# Fitting a nanobody to acyl carrier protein

How does a binder grip a surface where greasy side chains lie among acidic ones? This site on bacterial acyl carrier protein mixes both across helices and loops, and any polar group that a binder buries needs a partner to replace the water it loses.

Target sequence: MTTTLEGLRAILVKDYQLDPDAVTLDAPLEGLGIDSLGVAELMFTVEDQFRIRLSPDAVPLTTVGDVVRHIDELTAMQHGGDAQIGVVMMESSCVR

Starting nanobody: QVQLVESGGGSVQAGGSLRLSCAASGVTLSNYDNGWFRQAPGKQREFVAAILLEDGSTYYADSVKGRFTITRDNAKNTMYLQMDSLKPEDTAVYYCNAWLLLPGFTLKTYWGQGTQVTVSS

Each design mutates the baseline, the best nanobody so far. All structures and binding effects here are computed predictions that experiments would have to confirm.

## 1. W99Q + L107M

In the binder's CDR3 loop, W99 lies against target S36, L37 and A40 and hydrogen-bonds to the S36 backbone. L107 touches target V39, M43 and L61 and pairs backbones with V59. What do glutamine and methionine do here?

Result: The design ranks far lower and is dropped. No reliable pose emerges. Losing tryptophan's broad ring is a plausible cause, but the mutations cannot be separated.

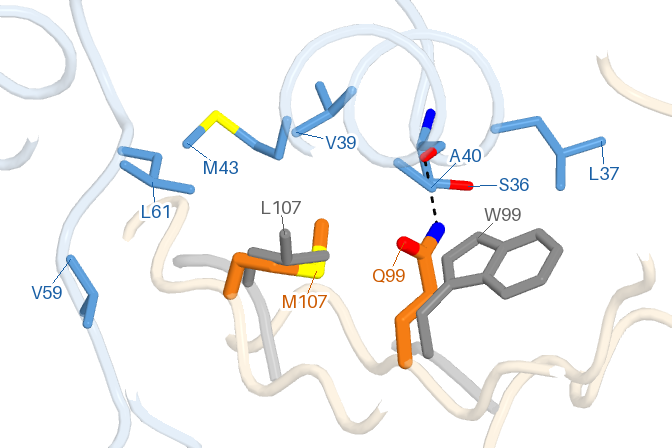
W99Q + L107M near target S36, A40 and M43, with old side chains gray, new ones orange and target residues blue. In every panel, a dashed line is a polar contact in that particular model; the text goes by what most predictions agree on, which may be fewer bonds.

## 2. T106M

T106, in CDR3, rests on target loop residues A58, V59 and P60. Does a longer, less polar side chain matter?

Result: The ranking is about the same, so threonine stays. Methionine touches target A58 and P60 but not V59, apparently gaining nothing from its length.

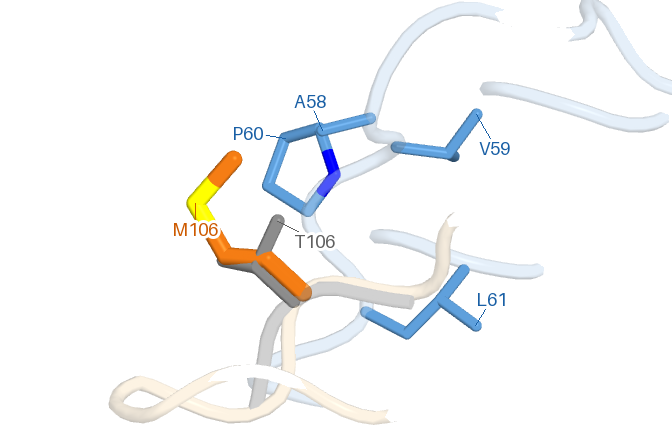
T106M beside target A58, V59 and P60.

## 3. F105Y + Y110H

In CDR3, F105 contacts target L29, E30, V39 and L61 and pairs backbones with L61, while Y110 leans on target P56. What happens when one ring gains a hydroxyl and the other shrinks?

Result: This design ranks higher and becomes the baseline. Y105 gives up packing against target L61, keeps the backbone pairing and adds a hydrogen bond to the target I34 backbone. H110 only grazes target P56. The new bond may explain the gain, though this pair alone cannot show that.

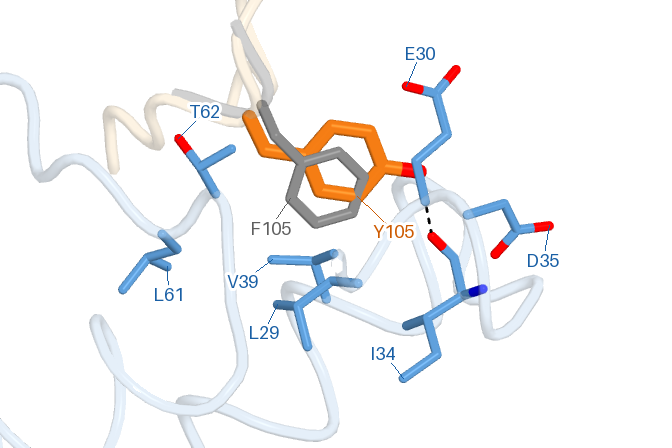
F105Y among target L29, E30, I34 and V39.

## 4. T106I

Binder T106 still touches target A58, V59 and P60. How does isoleucine, similarly branched but nonpolar, compare?

Result: It ranks about level and is not kept. I106 contacts only target A58, so its extra carbon seems to find little use in this setting.

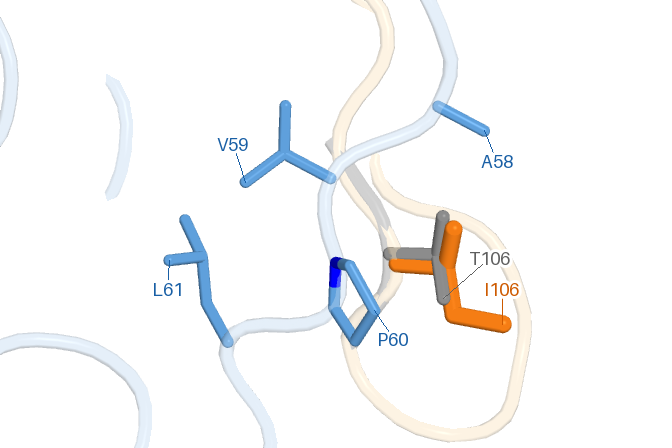
T106I alongside target A58, V59 and P60.

## 5. Y105R

Binder Y105 sits against target L29, E30 and V39 and bonds to the I34 backbone. What comes of placing arginine near acidic E30?

Result: The design ranks lower, and tyrosine stays. With no dependable pose, the reason is an inference: a flexible, charged chain probably substitutes poorly for a ring among hydrophobic neighbors.

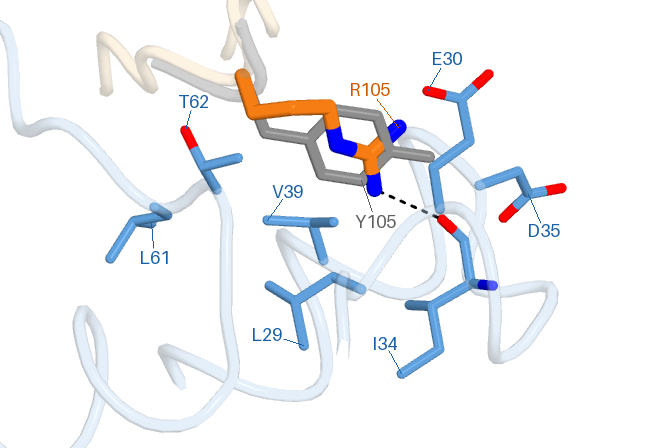
Y105R near target L29, E30 and I34.

## 6. Y59L

Y59, in the binder's CDR2, rests against target L37. Does exchanging its ring for leucine make a difference?

Result: The ranking hardly moves, and the baseline stands. L59 only brushes target L37, and binder Q44 loses contact with target D48, suggesting that neither contact contributes much.

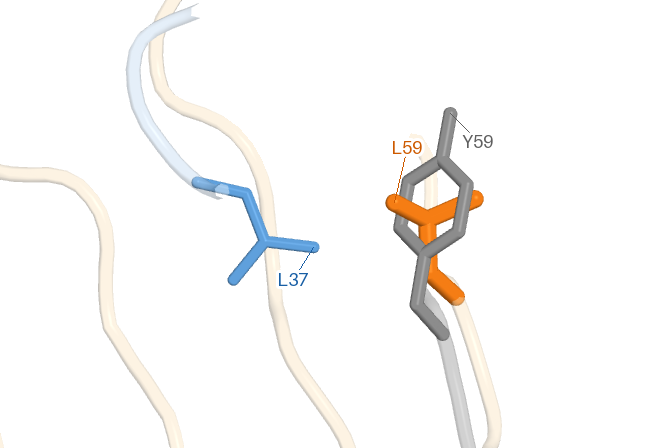
Y59L next to target L37.

## 7. T109N

T109, in CDR3, skims target S55 and P56. How does asparagine's amide fare there?

Result: The two rank about equally, so T109 remains. N109 grazes target P56, while binder Y59 loses its packing against target L37. Exchanging polar groups at so light a contact probably changes little.

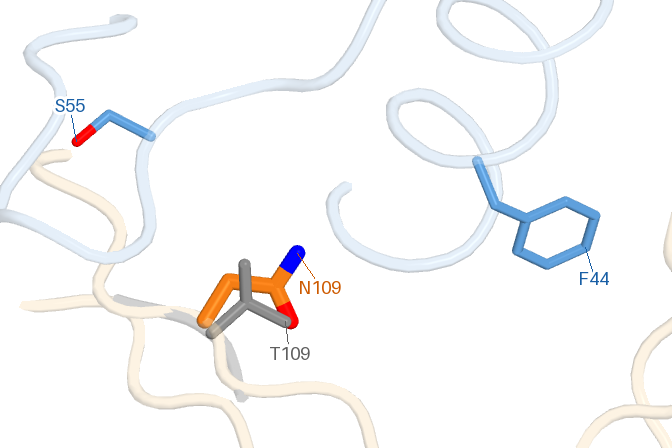
T109N with target F44 and S55.

## 8. L107F + H110Y

Binder L107 meets target V39, M43 and L61, and H110 scarcely reaches target P56. What follows from enlarging both?

Result: The pair ranks higher and is carried forward. F107 keeps leucine's contacts, including the backbone bond to target V59, and adds A40, F44 and L54. Y110 settles against target P56, while binder T106 leaves target P60. Fuller coverage of the hydrophobic patch is a likely reason, although two mutations are in play.

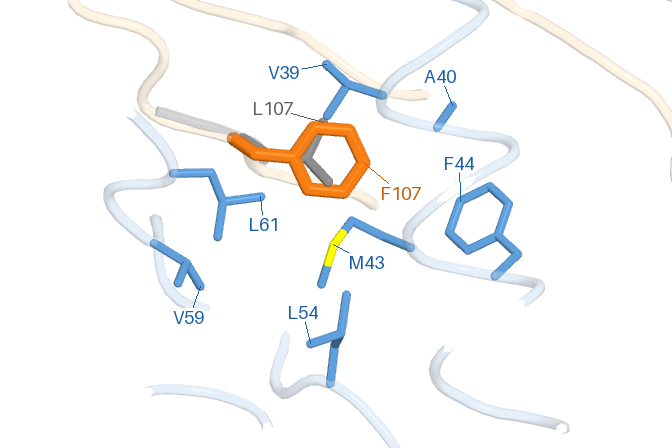
L107F among target V39, A40, M43, F44 and L54.

## 9. L101F + F107L

In CDR3, L101 touches target S36 and V39, and F107 covers the patch around target M43. Can ring and leucine trade places?

Result: The swap ranks far lower and is discarded, with no trustworthy pose. Leucine at 107 was tolerated in earlier baselines, so crowding by F101 may compound the loss of packing.

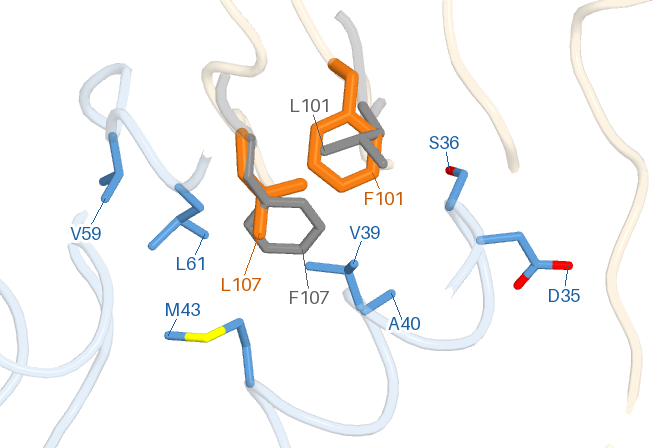
L101F + F107L near target S36, V39 and M43.

## 10. Y110H

Binder Y110 lies against target P56. What does histidine do when introduced alone?

Result: It ranks higher, giving a new baseline. H110 also rests on target P56, so the contacts do not explain the gain. This sequence differs from design 3 only by L107F, which supports crediting F107 for the rise in design 8.

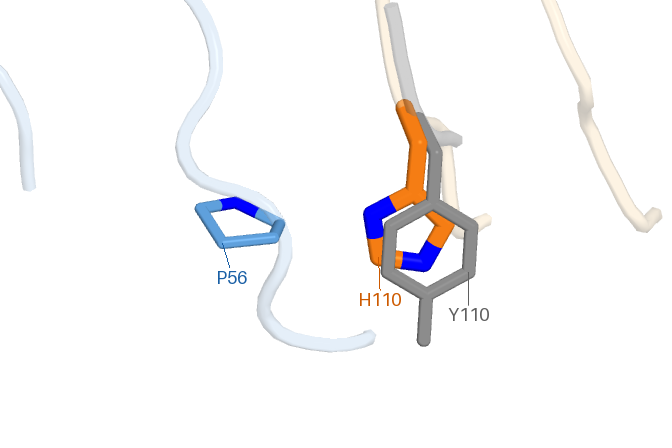
Y110H beside target P56.

## 11. T106I

Binder T106 now touches only target A58. How does isoleucine fare with F107 as its neighbor?

Result: This time it ranks higher and joins the baseline. I106 reaches both target A58 and P60, nonpolar partners that suit it. F107 may have altered how the loop sits. The P60 contact is probably only part of the explanation, since design 4 loses it without penalty.

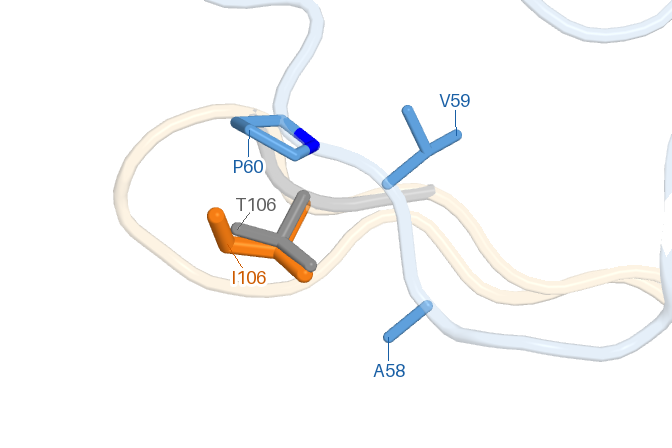
T106I against target A58, V59 and P60.

## 12. D33S

D33, in the binder's CDR1, hydrogen-bonds to target S36. What is the effect of a shorter, uncharged serine?

Result: The ranking is essentially unchanged, and D33 is retained. S33 hardly meets target S36, while binder H110 regains a contact with target P56 that the baseline lacks. The hydrogen bond may be minor, or its loss may be offset.

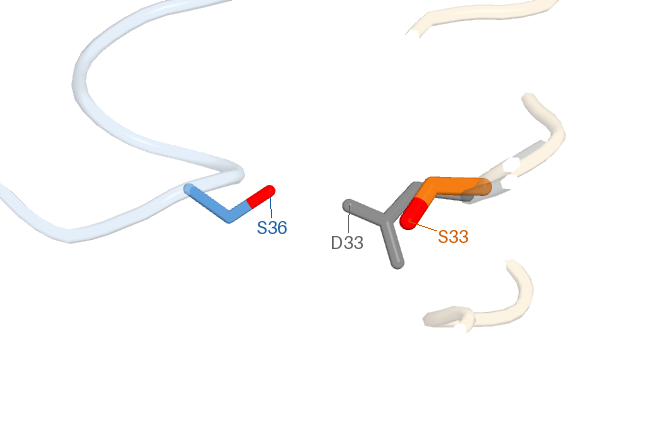
D33S next to target S36.

## 13. W99L + T109D

Binder W99 hydrogen-bonds to both the backbone and side chain of target S36 and contacts L37 and A40. T109 now touches target F44. How do leucine and aspartate compare?

Result: They rank far lower and are rejected. No pose is predicted with confidence. Leucine cannot supply the indole's hydrogen bonding, and aspartate brings negative charge toward an acidic target, so either or both could be responsible.

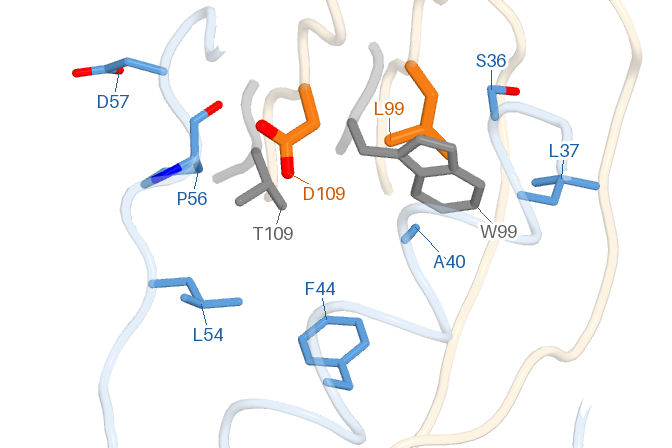
W99L + T109D near target S36, L37, A40 and F44.

## 14. L101K + F107L

Binder L101 adjoins target S36 and V39, while F107 spans target V39, A40, M43, F44, L54 and L61. What happens with a positive charge at one position and a smaller side chain at the other?

Result: The design ranks far lower, leaving the baseline intact. It has no reliable pose. Burying lysine beside target V39 could be costly, but its effect is entangled with the loss of F107.

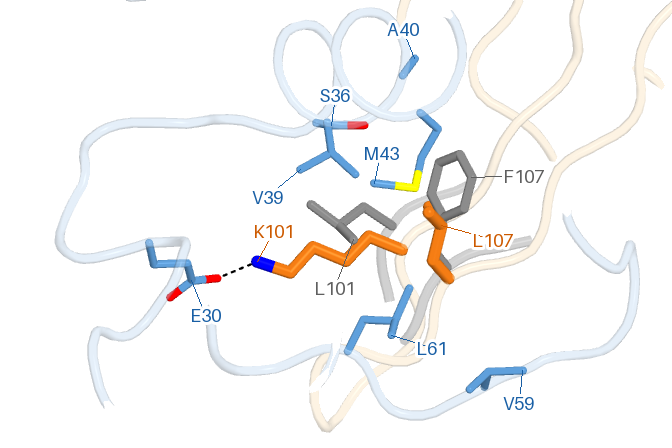
L101K + F107L near target E30, S36, V39 and M43.

## 15. Y105F

Binder Y105 contacts target L29, E30 and V39, and its hydroxyl bonds to the I34 backbone. Does removing that one oxygen matter?

Result: Phenylalanine ranks far lower, so Y105 stays. The ring keeps those packing partners and the backbone still pairs with target L61, but the I34 bond is gone. This points to that bond as important, and as a likely contributor in design 3.

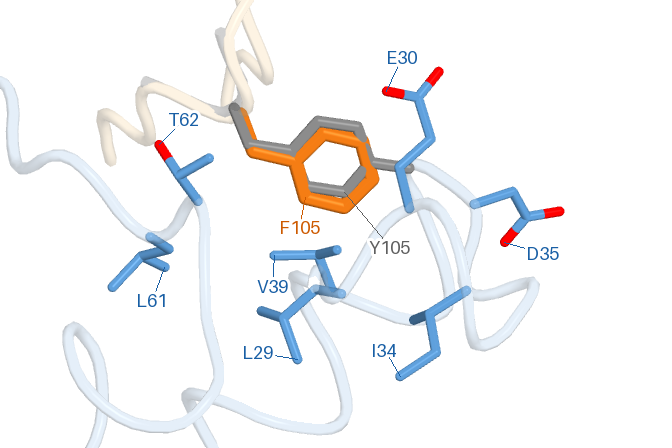
Y105F among target L29, E30, I34 and V39.

## 16. L100Q + T109S

In CDR3, L100 makes no lasting contact with the target, and T109 touches target F44. What do glutamine and serine change?

Result: The design ranks lower and is set aside. Q100 likewise has no steady partner and S109 still meets target F44, so the contacts leave the drop unexplained. An effect on the loop's own shape is possible.

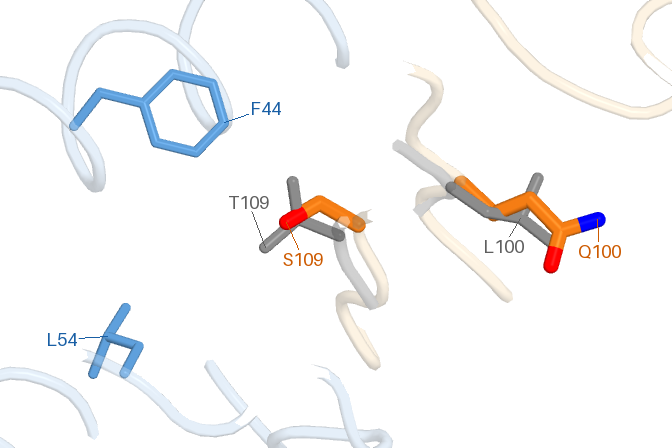
L100Q + T109S with target F44 and L54.

## What this target wants

The best overall is design 11, which carries F105Y + T106I + L107F + Y110H. It ranks far higher than the start and has a confidently predicted interface.

Final nanobody: QVQLVESGGGSVQAGGSLRLSCAASGVTLSNYDNGWFRQAPGKQREFVAAILLEDGSTYYADSVKGRFTITRDNAKNTMYLQMDSLKPEDTAVYYCNAWLLLPGYIFKTHWGQGTQVTVSS

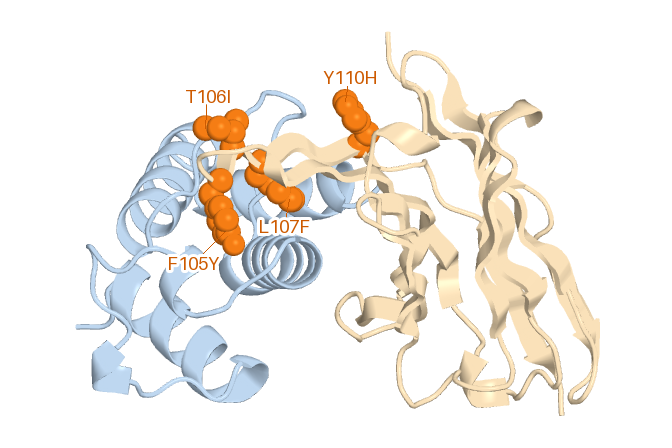
The final complex, with the target pale blue, the binder pale orange and side chains that differ from the start as orange spheres.

The predictions favor an interface centered on CDR3, whose backbone pairs with target V59 and L61. Binder position 105 does best with tyrosine, combining ring packing with a hydrogen bond to the target I34 backbone. Position 107 prefers phenylalanine, spread over the hydrophobic patch around target M43. With that ring present, isoleucine is favored at 106 and, for unclear reasons, histidine at 110.

Binder W99 and L101 cover the target helix from S36 to A40 and appear worth keeping, although both are changed only in pairs. Framework residues complete the modelled interface: binder F37 and W111 meet target F44, binder F47 meets target L37 and E41, and binder R45 forms salt bridges with target E47 and D48. Binder positions 33 and 59 look more forgiving.

The predictions disfavor phenylalanine or arginine at 105, along with the paired mutations that shrink W99, put bulk or charge at 101 while shrinking F107, or combine glutamine at 100 with serine at 109. Although the target is acidic, neither design that adds arginine or lysine helps. The computed preference is for close hydrophobic fit with well-placed hydrogen bonds.